User: The target is a glutaredoxin domain-containing protein from Mycobacteriales.

Target sequence: MTITLYTQPGCGGCIFAAKDLRRTGVPFTERNVRADEAAAETVQRLYQEHRDPGVVPETPVIVIDGQVFFGAVELHAYLRELGRESAA

Starting nanobody, numbered sequentially along the chain: QVQLQESGGGLVQPGGSLRLSCAASGFPFHLYMMSWVRQAPGEGREWVSSIDFLGRLTYYADSVKGRFTIARDNVKNTLYLLMDSLKSDDTAVYYCARDDGGEDRTSFDYWGQGTQVTVSS

All structures and effects here are computed rather than measured, with each outcome resting on how a structure prediction model rates the interface.

What does the binder edit D100->G do?

Expert: Predicted affinity falls sharply. In the starting design, D100 in CDR3 only grazes target K19 and R23, yet with glycine the binder has no reliable modelled placement. Such light contacts do not explain the loss, though glycine may make the loop too flexible.

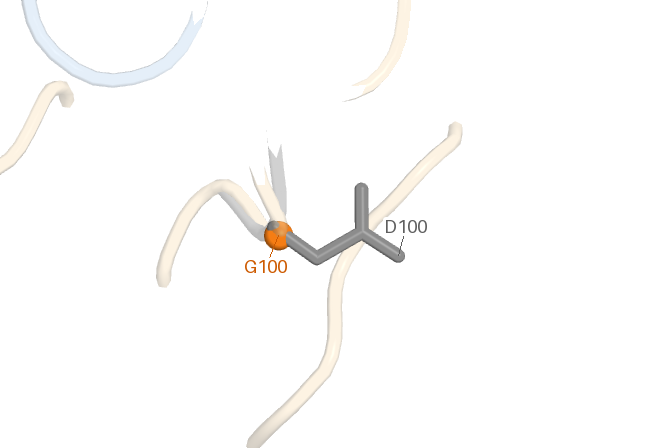
D100->G, with the old residue in gray and the new in orange; target residues, blue in close-ups, are too distant to appear here. Throughout, dashed lines are the polar contacts of just the one model drawn; the discussion ignores those that don't recur across predictions.

User: What about M33->Q/F53->L?

Expert: The pair is predicted to be very damaging. M33 in CDR1 and F53 in CDR2 make backbone-to-backbone hydrogen bonds with target R23 and T24, respectively. M33 also rests on target G25, and F53 on target T24, V26, L82 and G83. The variant cannot be placed with confidence. Leucine may fill the ring's space poorly, but the two edits cannot be separated.

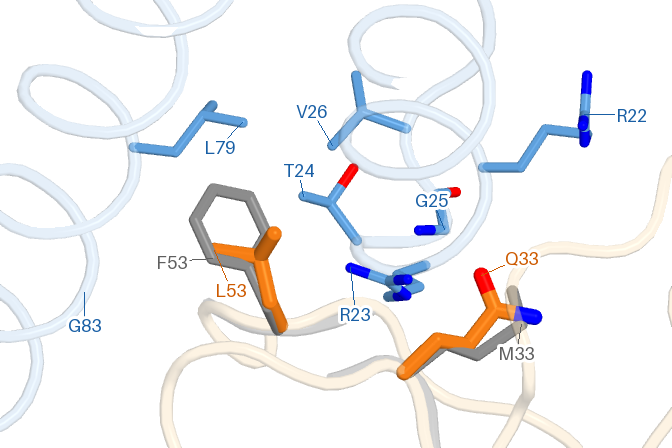
M33->Q/F53->L beside target R23, T24, G25, V26 and G83.

User: And G101->Q?

Expert: Predicted affinity drops far below that of the start. The backbone of G101 in CDR3 hydrogen-bonds to target R22, while the glutamine variant has no dependable pose. The bond may require a close approach or a backbone shape that glycine allows.

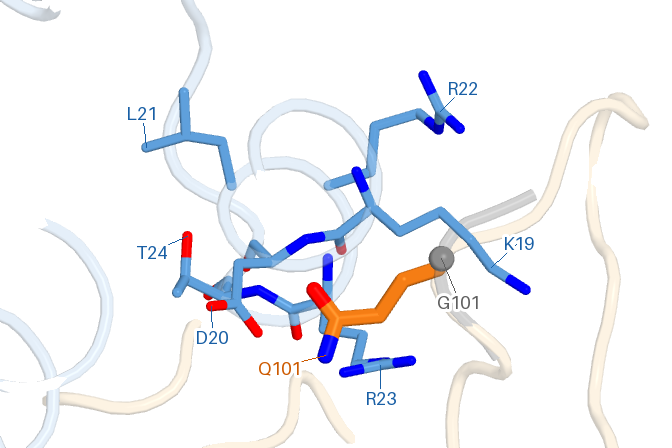
G101->Q with the target stretch from K19 to T24.

User: How does L31->W/D52->Y/F53->M fare?

Expert: It is predicted to be severely damaging. L31 in CDR1 lies against target helix residues L79 and R80, and D52 in CDR2 against target G25 and V26, beside the patch F53 covers. Adding two large rings while removing another could spoil that fit, but the new arrangement is too uncertain to assign blame.

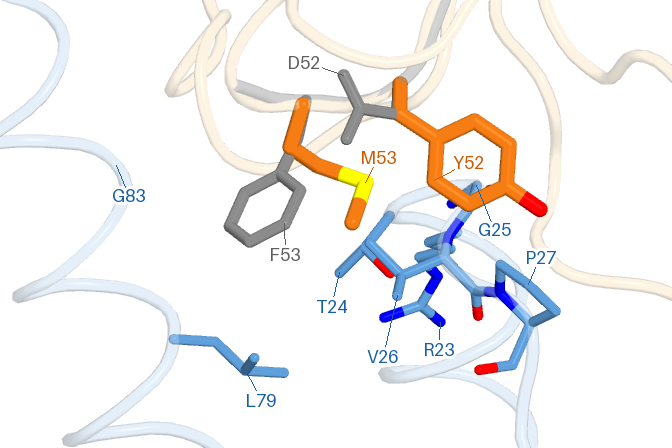
D52->Y and F53->M near target T24, G25, V26, L79 and G83.

User: What happens with Y32->K/D52->L/D99->R?

Expert: Predicted affinity falls steeply. Originally, Y32 in CDR1 leans on target R23, D52 meets the target loop at G25, and D99 in CDR3 brushes target R22 and R23. No convincing complex emerges for the variant. The edits add two positive charges and remove two negative ones, so repulsion from those arginines is plausible.

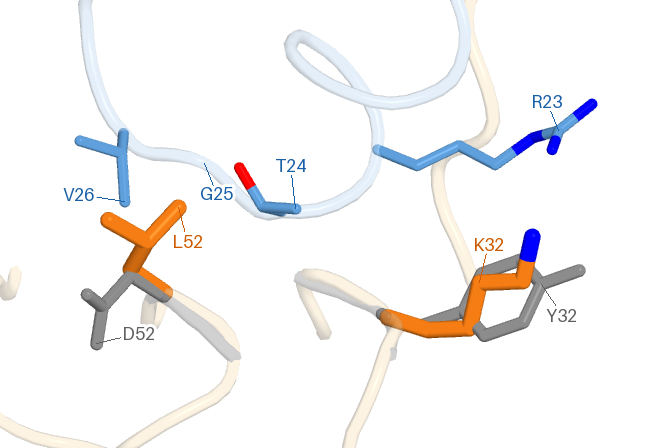
Y32->K and D52->L alongside target R23, T24, G25 and V26.

User: And D52->F alone?

Expert: This single edit is predicted to be highly damaging. Aspartate sits against target G25 and V26, whereas phenylalanine leaves the binder's position unresolved. The earlier tyrosine and leucine variants also fit the idea that this site takes bulky or hydrophobic side chains poorly.

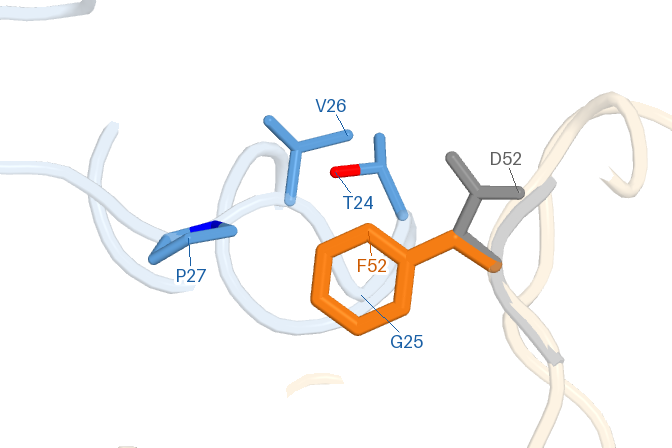
D52->F next to target T24, G25, V26 and P27.

User: What does M33->Y/F53->Y give?

Expert: It gives a large fall in predicted affinity, so the starting design remains the current lead. Both original residues bond to the target backbone, at R23 and T24, and the variant has no trustworthy pose. Where backbones come this close, a new ring or even an added hydroxyl may be hard to accommodate.

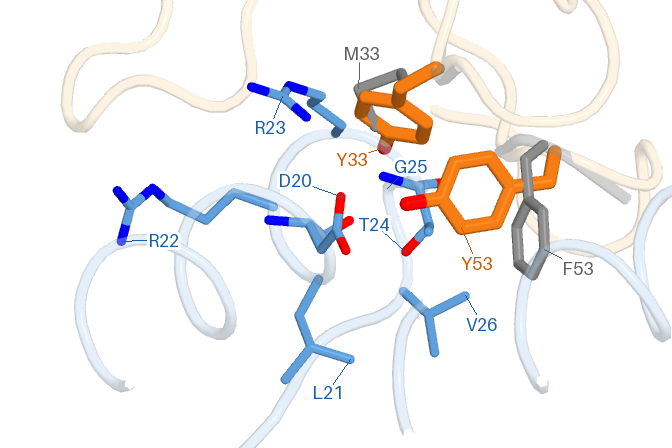
M33->Y/F53->Y with the target stretch from D20 to V26.

User: How about G102->Y?

Expert: Predicted affinity rises, and this variant becomes the current lead. G102 in CDR3 makes a backbone hydrogen bond to target R22, and tyrosine instead lies against that arginine. Aromatic rings often pair well with arginine, which may outweigh two losses elsewhere: binder F53's contact with target L82, and the hydrogen bond from framework N74 to target S86.

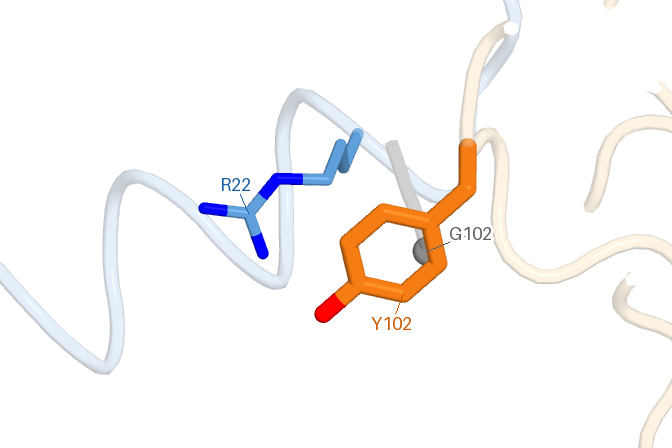
G102->Y beside target R22.

User: What is the effect of L54->Q/L57->V/Y59->R?

Expert: These CDR2 edits are predicted to be damaging relative to the current lead. Q54 trades leucine's contact with target L82 for a hydrogen bond to target S86, while binder F53 regains L82. V57 gives up packing against target V26 and only skims P27. R59 loses tyrosine's hydrogen bond to the target G25 backbone and finds no stable partner. The losses along the target loop may outweigh the gains.

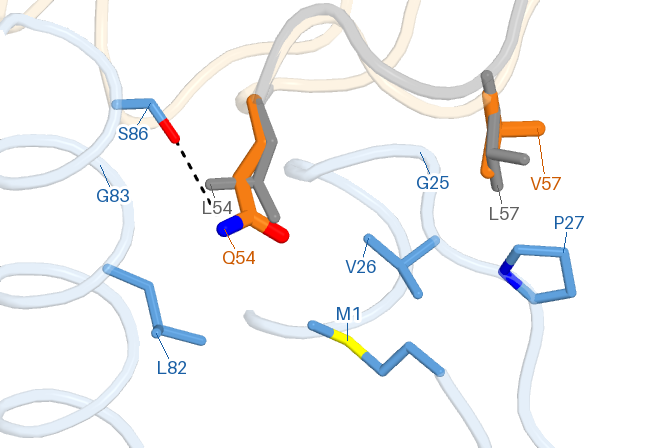
L54->Q and L57->V with target V26, P27, L82 and S86.

User: And M33->A/L57->N/Y102->G?

Expert: Predicted affinity rises sharply, making this the current lead. A33 keeps the backbone bond to target R23 but sheds methionine's contact with target G25, and N57 only grazes target V26 and P27. Restoring G102 brings back its hydrogen bond to target R22.

Elsewhere in the binder, F53 regains target L82, N74 again bonds to target S86, H30 exchanges target R84 for A87, and L31 loses target L79. A smaller residue at binder position 33 may let the backbones settle together more comfortably, though no variant isolates it. Only M33->A/L57->N now distinguishes the lead from the start.

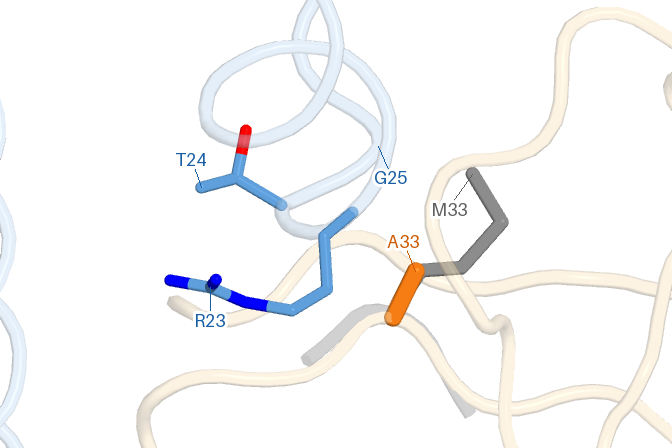
M33->A near target R23, T24 and G25.

User: What does G101->H do on this lead?

Expert: It is predicted to be strongly damaging. Histidine scarcely reaches target R22, and the backbone bonds from binder positions 101 and 102 to that arginine both disappear. Binder Y59 loses its bond to target G25 and H30 its contact with target A87, although L31 recovers target L79. A side chain here seems to disturb the fit well beyond CDR3.

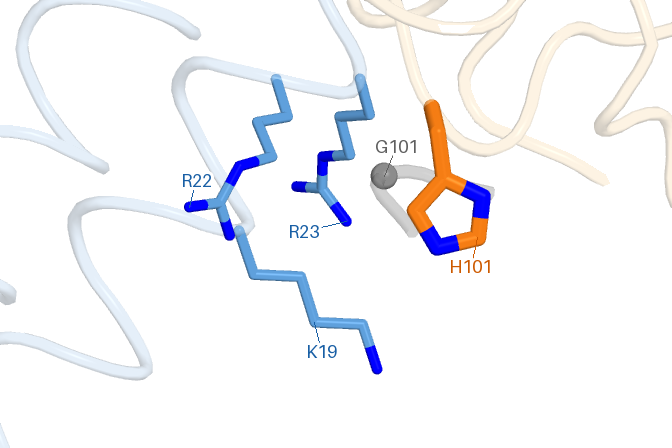
G101->H with target K19, R22 and R23.

User: How does E103->Q compare?

Expert: Predicted affinity is essentially unchanged, so the edit is tolerated but not carried forward. Glutamate and glutamine at this CDR3 position both make only glancing contact with target R22, which suggests that the negative charge contributes little.

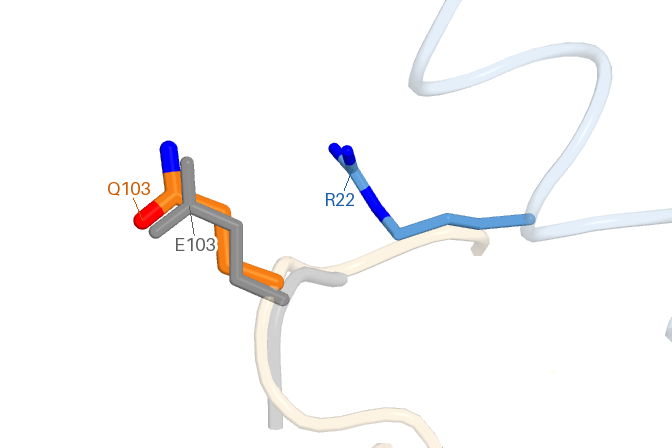
E103->Q next to target R22.

User: What about G101->E?

Expert: Predicted affinity falls a long way. Glutamate might seem suited to this basic patch, but it merely brushes target K19. Both CDR3 backbone bonds to target R22 vanish, as do binder Y59's bond to target G25 and H30's contact with target A87. With glutamine, histidine and glutamate all faring badly, the position probably depends on glycine's small size or backbone freedom.

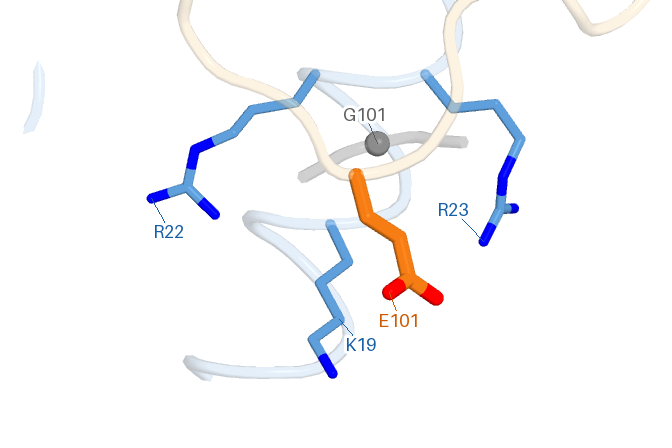
G101->E alongside target K19, R22 and R23.

User: And H30->E/Y59->I?

Expert: Together they are predicted to be very damaging. In CDR1, E30 keeps histidine's contact with target G83 but not A87. I59 lacks the hydroxyl that lets tyrosine bond to the target G25 backbone, and makes no lasting contact. Binder A33 gains a contact with target T24. The missing hydrogen bond is a plausible cause, though neither edit is tested alone.

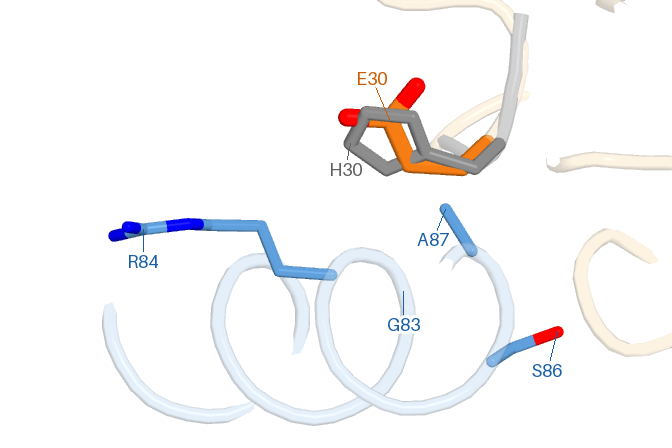
H30->E near target G83, R84, S86 and A87.

User: What comes of A33->M/E103->Y?

Expert: Predicted affinity falls. M33 retains the backbone bond to target R23 and again touches target G25, while Y103 lies against target R22 more fully than glutamate does. Binder N57 gains target P27, and framework V75 loses target A87. The added packing brings no net benefit, which fits a preference for a small residue at binder position 33 without proving it.

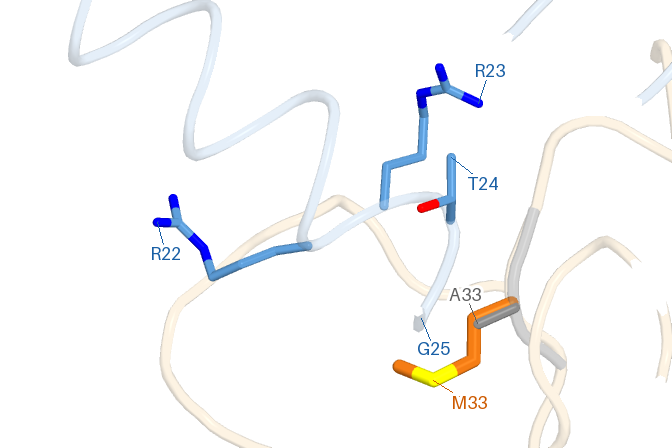
A33->M beside target R22, R23, T24 and G25.

User: How does H30->E/D100->W turn out?

Expert: This variant is predicted to be damaging, and the current lead stands. E30 touches target G83 and A87 just as histidine does, and W100 rests against target K19, which aspartate only grazes. These contacts do not account for the decline. Since D100->G also fares poorly, aspartate may help shape CDR3 or complement the target's nearby positive charges.

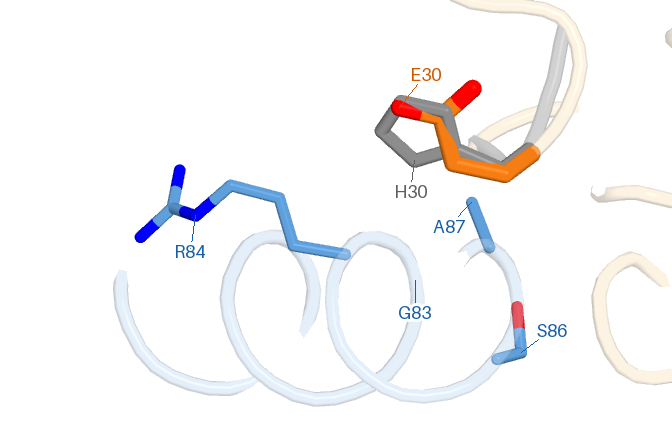
H30->E with target G83, R84, S86 and A87.

User: What about H30->D/D52->S?

Expert: The pair is predicted to be advantageous and gives the new current lead. D30 stays against target G83, releases A87 and adds a hydrogen bond to the target R84 backbone. S52 keeps the contact with target G25 but no longer leans on V26. The gain could come from the new bond, the smaller side chain beside the target loop, or both.

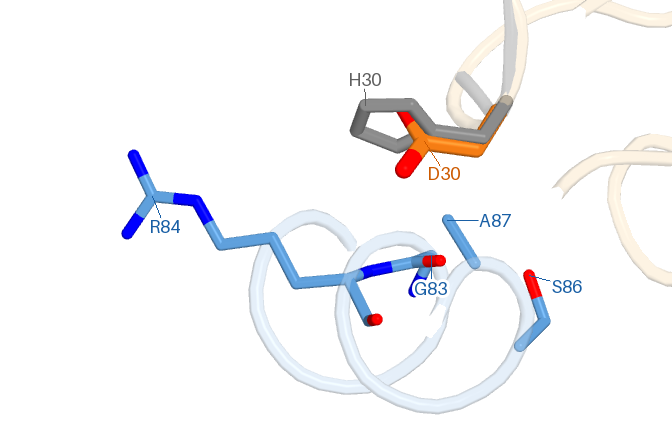
H30->D alongside target G83, R84, S86 and A87.

User: Which design ranks best overall?

Expert: It is the one carrying H30->D/M33->A/D52->S/L57->N, with a confidently modelled interface and predicted affinity far above that of the start.

Its sequence is: QVQLQESGGGLVQPGGSLRLSCAASGFPFDLYAMSWVRQAPGEGREWVSSISFLGRNTYYADSVKGRFTIARDNVKNTLYLLMDSLKSDDTAVYYCARDDGGEDRTSFDYWGQGTQVTVSS

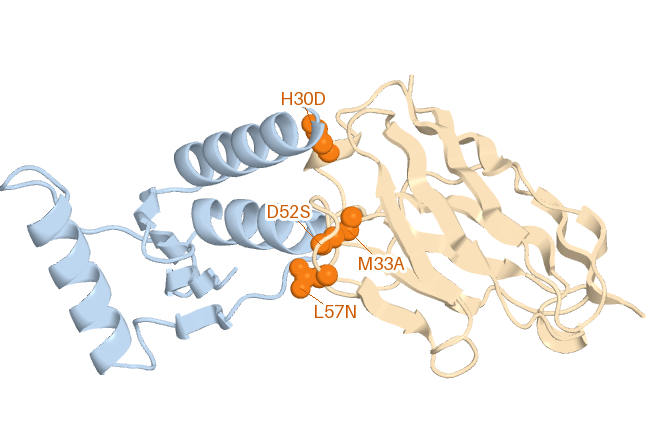
The final complex, with the target in pale blue, the binder in pale orange and the side chains that differ from the start as orange spheres.

User: What does this target want from a binder?

Expert: The predictions favor a close fit along target R22 to G25, held largely through backbone atoms. Binder G101 and G102 hydrogen-bond to target R22, binder A33 and F53 pair with the target backbone at R23 and T24, and binder Y59 bonds to that of G25. The favored binder residues here are glycine at 101, tyrosine at 59 and small ones at 33 and 52, although A33 and S52 appear only alongside other edits. Position 102 also accepts tyrosine, and 103 accepts glutamine.

Hydrophobic and aromatic side chains surround these bonds. Binder F53 bridges target T24 and V26 to L79 and L82, binder L31 and L54 cover that same helix, and binder Y32 rests on target R23. Near the helix's end, short polar side chains suit the site: binder D30 and N74 bond to target R84 and S86, with binder V75 against target A87.

The predictions argue against a side chain at binder position 101, hydrophobic bulk at 52 and the loss of D100. On the weaker evidence of combined edits, they also discourage replacing F53 or Y59, enlarging position 33, or bringing positive charge toward target R22 and R23.